Student: The target is the ribonuclease VapC from Cellulomonas: MTTTDPLWLLDVNVLMALAHPSHVHHGAAHAWFATVTAFATTALTETGLLRLSMNPAVTGQQISPSAALGLLSAIRALPAHRSVSDGASLAAPAIISTPAGYKQVTDLHLVNLAATSDAVLVTFDSRLANALHPDDRRHVHVLSPVAP

The starting design is a 93-residue minibinder: MEREVLLFGRLHPARVEKEGDRLEIIVNNANPFKLFLAAKNSEVREYYINSLKRDLRSLIKEIMGRDAKDADIKASKEDGKLRLIVDVEFKEN

Here is the predicted structure of the unmutated complex.
């Protein structure tokens, strides 16, 4: 019997790296993503992708709302894509970690959502993983900025 | 011929064939390009095609001996492989 790969819940920084060829991690993200058999988005990360994709300070160029929606649609059209409904709350968490301040709240929410959805949050942000209680780190996978 | 080709910021082993002002590029594993292949919105396709044009500029100059003015790139997936057909327009003197 073989183990099944986890469901990979993609953080906004991974979605941005996948969607935009100009992103510093674009190549590493796609090298990893080529091996993925199941991945997920949720309303919060999809909204983040849309907002950041249309911000020229982030992408380096003007991207229309139609193009941003087209990027999201292409991601959602992939056969490996799953939607994760977001009913999780840090007021009744499945994780041990708590936010140290306002800057960690969204990240911890996504870790908590991954834990309650039998998924693993995928991010380039090693600081997120390092800030977690050790028992919560199994809910996060940090991608290397250098592909193998 | 066999060589490495820059596509979306990374080098990929590929077979490259030249016929006049056309290049055919075959990458044996299409999986790294599955998002590119899934993009149907015309603005998104143009966005991705412009990235490929930038990445392929050096290859075109190396193989064809001239700087490209522009290129028309068509992509398809065939038998698990990425196929790119690049029709090159060259600069005047």
């Amino acid at each position: 019997m073989t183990t099944t790969d986890p469901l990979w819940l993609l953080d906004v920084n991974v979605l941005m790296a996948l969607a935009h060829p100009s992103h510093v991690h674009h190549g590493a993200a796609h090298a990893w993503f080529a091996t993925v058999t199941a991945f997920a988005t949720t309303a919060l990360t999809e909204t983040g992708l849309l907002r950041l994709s249309m911000n020229p300070a982030v992408t380096g160029q003007q991207i229309s709302p139609s193009a941003a929606l087209g990027l999201l649609s292409a991601i959602r059209a992939l056969p490996a894509h799953r939607s994760v409904s977001d009913g999780a709350s840090l007021a009744a968490p499945a994780i041990i970690s708590t936010p140290a301040g306002y800057k960690q709240v969204t990240d911890l929410h996504l870790v908590n959502l991954a834990a309650t959805s039998d998924a693993v949050l995928v991010t380039f942000d090693s600081r997120l993983a390092n800030a977690l209680h050790p028992d919560d780190r199994r809910h996060v996978h940090v991608l290397s900025p250098v592909a193998p | 011929m066999e060589r490495e080709v820059l596509l979306f910021g990374r080098l990929h082993p590929a077979r490259v064939e030249k016929e006049g002002d056309r290049l055919e590029i075959i990458v044996n594993n299409a999986n790294p390009f599955k998002l590119f292949l899934a993009a149907k919105n015309s603005e998104v396709r143009e966005y991705y095609i412009n990235s490929l044009k930038r990445d392929l500029r050096s290859l075109i100059k190396e193989i064809m001996g001239r700087d490209a003015k522009d290129a028309d790139i068509k992509a398809s997936k065939e038998d698990g492989k990425l196929r790119l057909i690049v029709d090159v327009e060259f600069k005047e003197n």

Where does it sit?

Tutor: On a largely nonpolar patch of the target, including helix residues L18, A19, H30, F33, A67, L71, A74 and I75, and loop residues H20, P21 and S64. The binder meets it mainly with two helices and nearby loops. All structures and binding outcomes here are computational estimates, not measurements.

Student: The first round combines N31→D, L35→A and E43→R. Binder N31 rests on target A34, L35 on target L18, H30, A74 and I75, and E43 hydrogen-bonds to target S64 and S66. What happens?

Tutor: The modelled interaction gets much weaker, and no reliable pose emerges. Shrinking a well-surrounded leucine or reversing the charge beside the serines could each be costly, but their effects can't be separated.

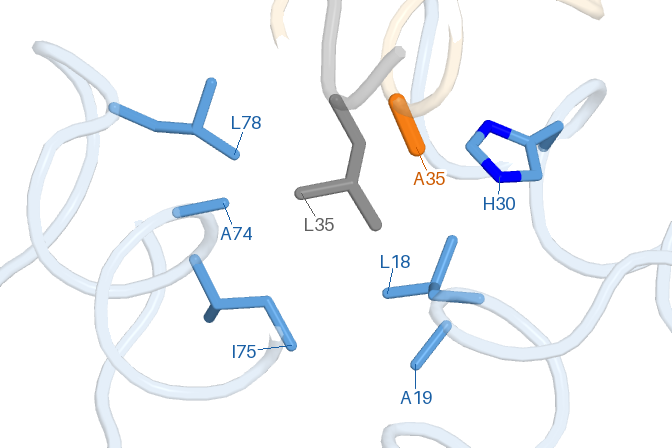
L35→A near target L18, H30, A74 and I75, with the old side chain gray, the new one orange and target residues blue. Only one of the repeated predictions is pictured each time, with dashes for its possible hydrogen bonds; the text counts only contacts that most of the models share.

Student: Back on the starting design, what about V44→L? That valine in helix 2 sits against target A67, G70 and L71.

Tutor: It underperforms in silico. Leucine keeps A67 and L71 but loses G70. Binder L35 and A38 gain contacts, while N31 and P32 leave target A34 and K34 loses a hydrogen bond. The longer side chain probably nudges the binder out of its seat.

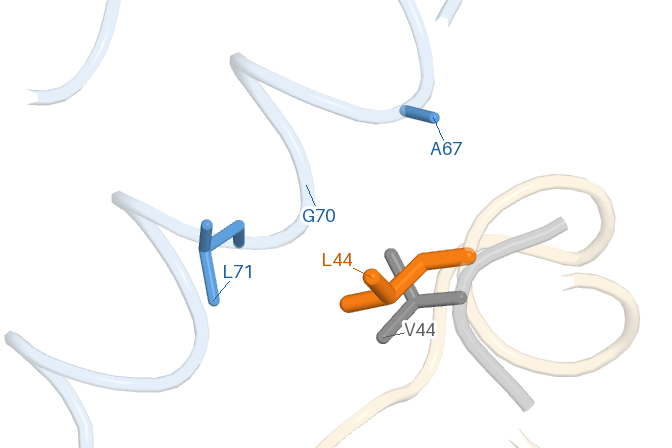
V44→L beside target A67, G70 and L71.

Student: Next come R10→T, N31→R and Y48→M. R10 touches target G27 and A147, and N31 target A34. Y48 hydrogen-bonds to the backbone of target A19 and lies against A19, P21 and L71.

Tutor: Predicted affinity is lower. T10 only grazes G27, R31 adds a hydrogen bond to A34's backbone, and M48 just brushes A19 and L71. Losing the tyrosine's ring and hydroxyl is a plausible cause, though it isn't isolated.

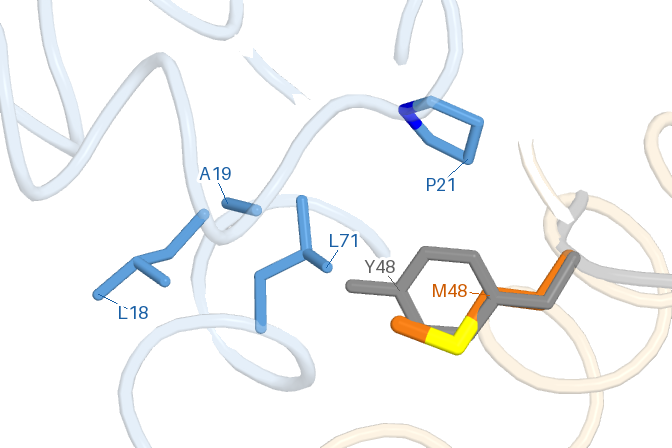
Y48→M with target L18, A19, P21 and L71.

Student: And Y47→E? This helix 2 tyrosine hydrogen-bonds to target H20 and covers H20, P21, Q61 and I63.

Tutor: Predicted affinity drops sharply. Glutamate retains only P21, and binder L35, V44 and Y48 each lose a contact. A flexible, charged side chain seems a poor substitute for a broad ring spanning two target loops.

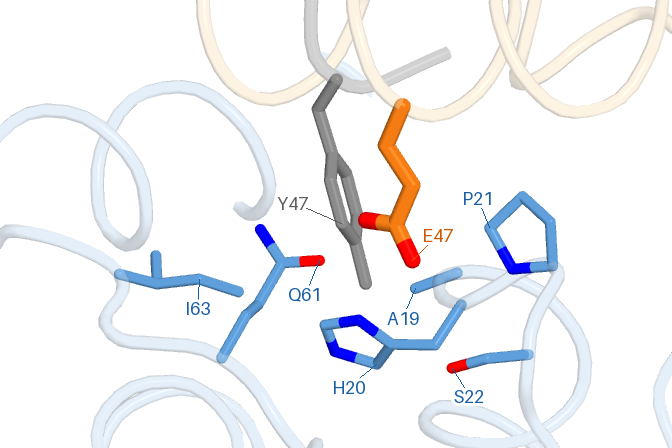
Y47→E among target H20, P21, Q61 and I63.

Student: What does E43→F do? The glutamate bonds to target S64 and S66 and leans on A67.

Tutor: It underperforms badly in silico. The binder adopts a different pose, with F43 among target L15, L18, A19, F33, F39, I75 and L78. Phenylalanine can't accept the serines' hydrogen bonds and apparently seeks nonpolar surroundings instead. Many contacts for one residue needn't mean a better interface.

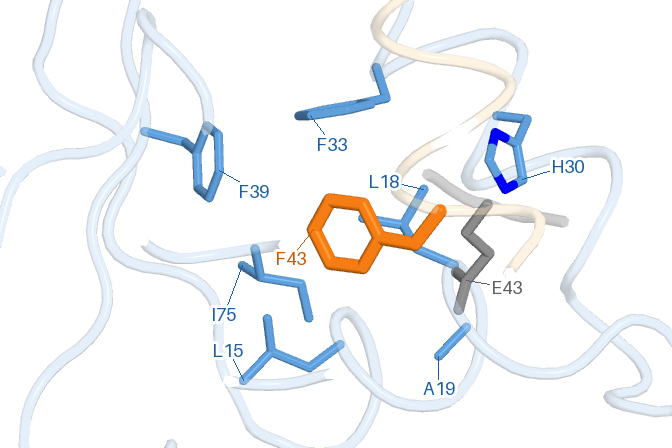
E43→F with target L18, F33 and I75, the old binder overlaid on the new pose.

Student: Now P32→V, L35→W and A39→F. P32 makes a backbone hydrogen bond to target H30, L35 sits among target L18, H30, A74 and I75, and A39 skims target A74.

Tutor: The modelled interaction gets far weaker. W35 reaches more of the hydrophobic patch, and binder F39 meets target A74, I75 and L78. However, V32 loses the H30 bond, and binder K34 and N41 also lose hydrogen bonds. The two big rings may prop the surfaces apart, or the loop may miss its rigid proline.

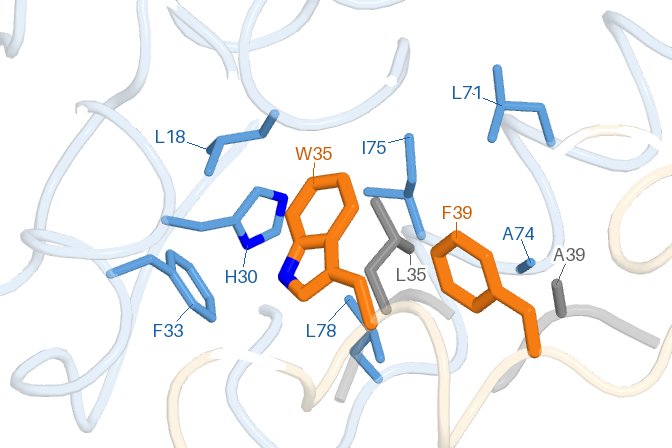
L35→W and A39→F against target L18, F33, A74, I75 and L78.

Student: How about K34→Y? This helix 1 lysine rests on target F33 and hydrogen-bonds to the backbones of F33 and V36.

Tutor: Predicted affinity is much lower. Tyrosine bonds to H30 instead and touches F33 and L78, while binder N31 and P32 lose target A34, and L35 loses H30. Lysine's charged tip probably suits the backbone carbonyls at the end of that target helix, which the ring doesn't engage.

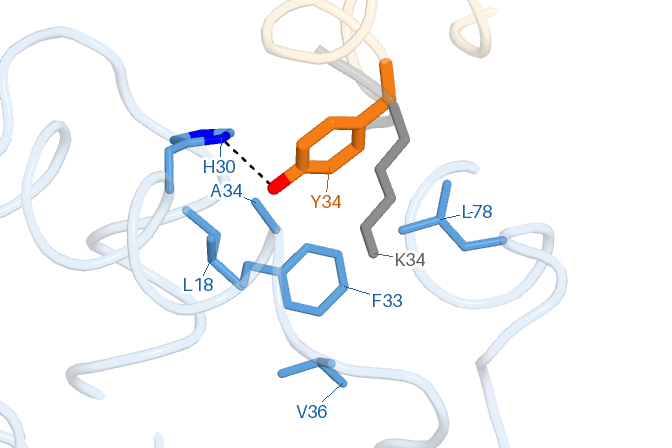
K34→Y near target H30, F33, V36 and L78.

Student: N41→D keeps nearly the same shape. The loop asparagine hydrogen-bonds to target S66 and touches G70. How does it fare?

Tutor: The modelled interaction gets weaker. Aspartate hardly reaches either residue, and binder E43 loses its own S66 bond. Perhaps the amide's donor group matters, or a second negative charge so near E43 is unwelcome.

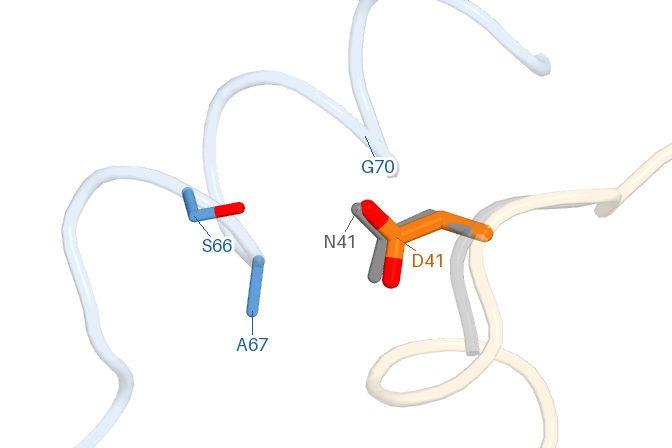
N41→D beside target S66, A67 and G70.

Student: Then L35→F, N41→F and E43→R? These replace the leucine on the nonpolar patch and both residues bonding to target S66.

Tutor: The design underperforms by a wide margin in silico, with no dependable pose to inspect. Both combinations containing E43→R behave this way, but both also change L35, so neither position can take the blame alone.

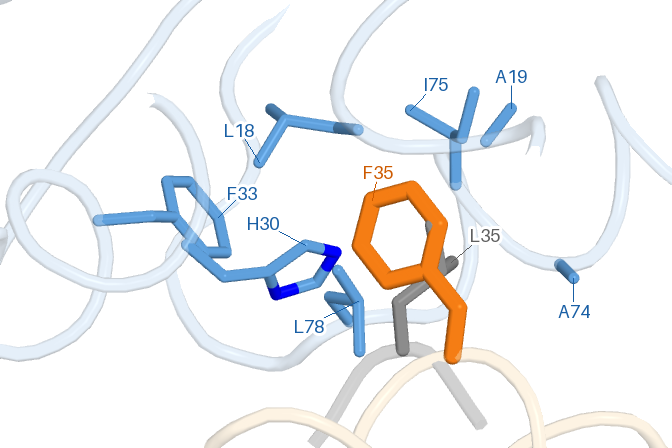
L35→F with target L18, H30, F33, A74 and I75.

Student: What about R10→S alone? The arginine extends from a binder strand to target G27 and A147.

Tutor: It outperforms the start in silico and becomes the best design so far. Serine merely brushes G27 and nothing is gained elsewhere, so the contacts don't explain it. A long, flexible side chain at the rim may cost more than it contributes. R10→T came with other mutations, so it offers no clean comparison.

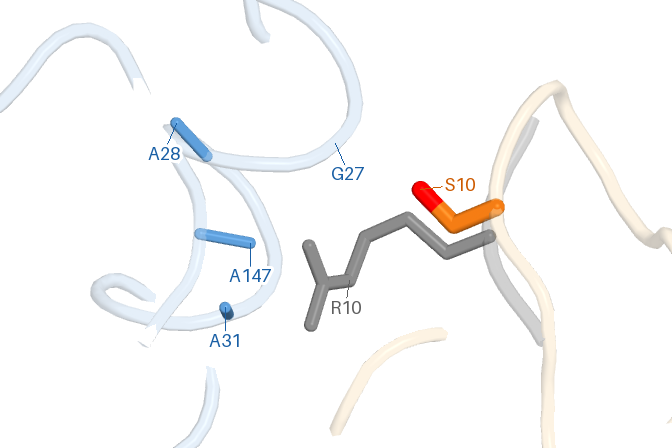
R10→S near target G27, A28, A31 and A147.

Student: Keeping S10, we have K34→L, L35→S and Y47→H. K34 bonds to the target backbone at F33 and V36, L35 covers the nonpolar patch, and Y47 spans target H20, P21, Q61 and I63.

Tutor: Predicted affinity falls steeply, and the pose shifts. L34 touches only H30, and S35 scarcely reaches L78. H47 bonds to H20 and A19's backbone but leaves Q61 and I63. Those bonds likely can't offset the combined loss of packing and lysine's backbone grip.

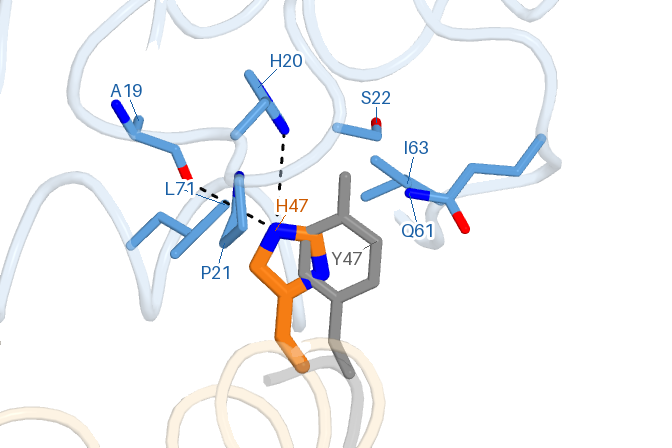
Y47→H with target A19, H20, P21 and L71.

Student: Again on the S10 design, what of N31→R, A39→I and V44→A? N31 touches target A34, A39 skims target A74, and V44 meets target A67, G70 and L71.

Tutor: The modelled interaction gets stronger, making this the best design so far. R31 keeps A34, I39 settles onto A74, and A44 retains all of valine's partners. Binder Y47 also gains L71, and Y48 adds a hydrogen bond to L18's backbone. Alanine may let helix 2 sit closer while isoleucine fills a gap, but credit belongs to the set.

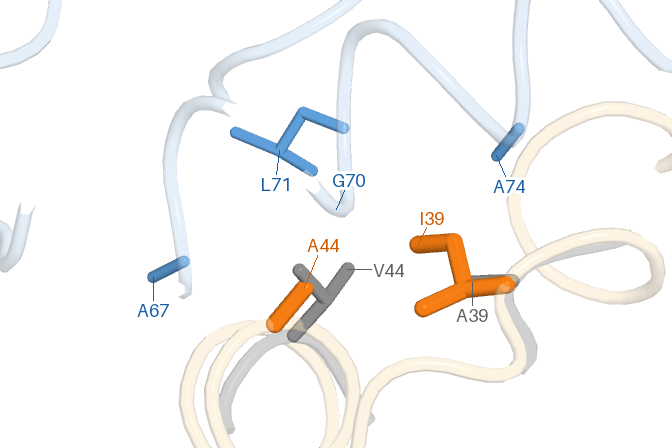
V44→A and A39→I against target A67, G70, L71 and A74.

Student: With those carried forward, consider R31→Y, A44→G and R54→D. R31 touches target A34, A44 meets target A67, G70 and L71, and R54 grazes target Q61.

Tutor: That underperforms in silico. Y31 keeps A34, D54 makes no lasting contact, and G44 only brushes A67. Glycine removes the packing methyl group and tends to loosen helices, so it is a likely contributor, though the other mutations may matter.

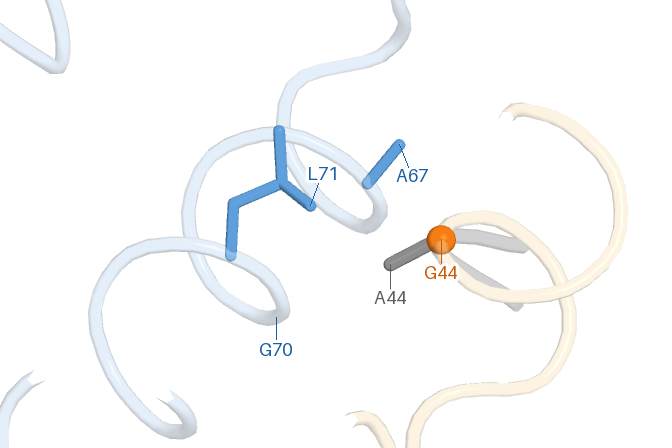
A44→G facing target A67, G70 and L71.

Student: And F8→Q on the best design so far? That loop phenylalanine lies on target P21.

Tutor: Predicted affinity is lower. Glutamine leaves P21 and only lightly touches H26, G27 and H30, although binder Y48 gains H26. Aromatic rings stack well on proline, which is probably what is lost.

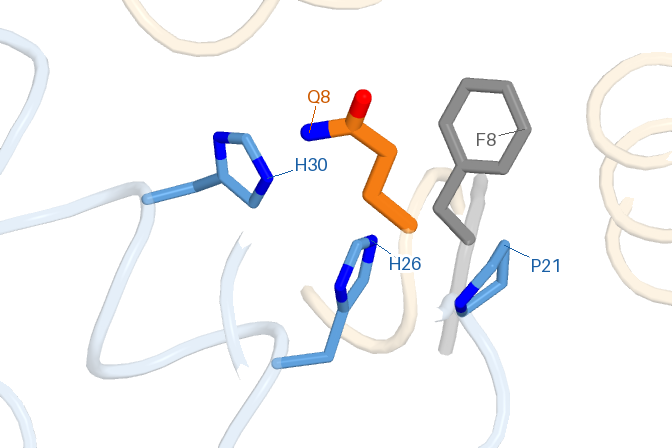
F8→Q near target P21, H26 and H30.

Student: What about E46→Q? It is in helix 2, with no consistent target contact.

Tutor: The modelled interaction is essentially unchanged, and the mutation isn't kept. Glutamine doesn't engage the target either, so this charge seems to matter little.

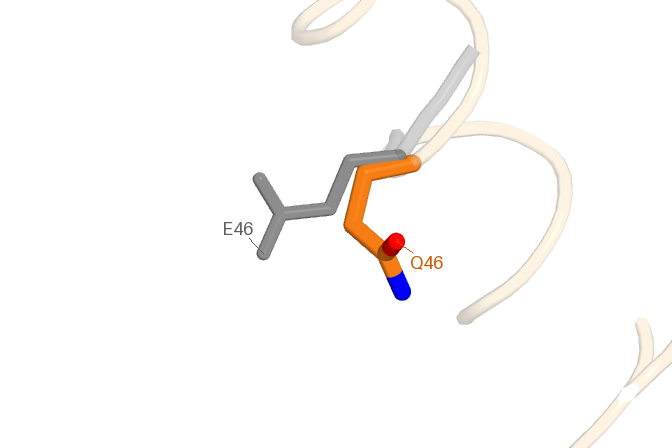
E46→Q, with no target residue close enough to be drawn.

Student: Which design comes out best overall?

Tutor: The one carrying R10→S, N31→R, A39→I and V44→A. It outperforms the start in silico, with a confidently predicted interface: MEREVLLFGSLHPARVEKEGDRLEIIVNNARPFKLFLAIKNSEAREYYINSLKRDLRSLIKEIMGRDAKDADIKASKEDGKLRLIVDVEFKEN

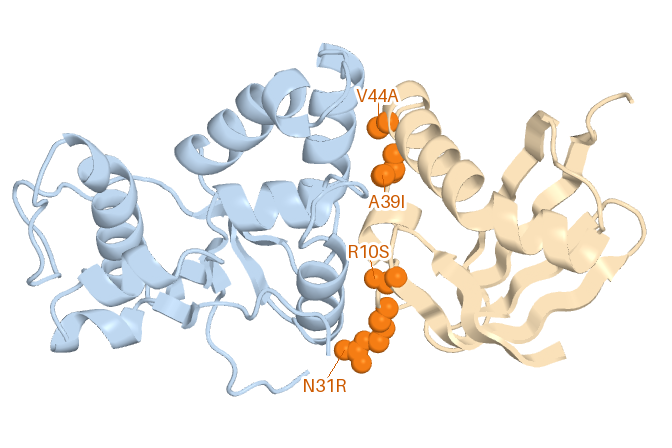
The whole final complex, with the target pale blue, the binder pale orange and side chains differing from the start as orange spheres.

Student: So what does this target want from a binder?

Tutor: The predictions favor aromatic rings around target P21: F8, Y47 with its bond to target H20, and probably Y48 with its bonds to the target backbone. They also favor polar anchors, with K34 at the backbone of target F33 and V36, and N41 and E43 at target S66 and S64.

On the nonpolar patch, fit appears to count more than bulk. The best design has leucine at binder position 35, isoleucine at 39 against target A74, and alanine at 44 against target A67, G70 and L71, though those choices rest largely on combined mutations. At the rim, serine is favored over arginine at 10.

The predictions argue against aromatics at 34 or 43, acids at 41 or 47, glutamine at 8, and leucine or probably glycine at 44. Every combination that replaces L35 also has much lower predicted affinity.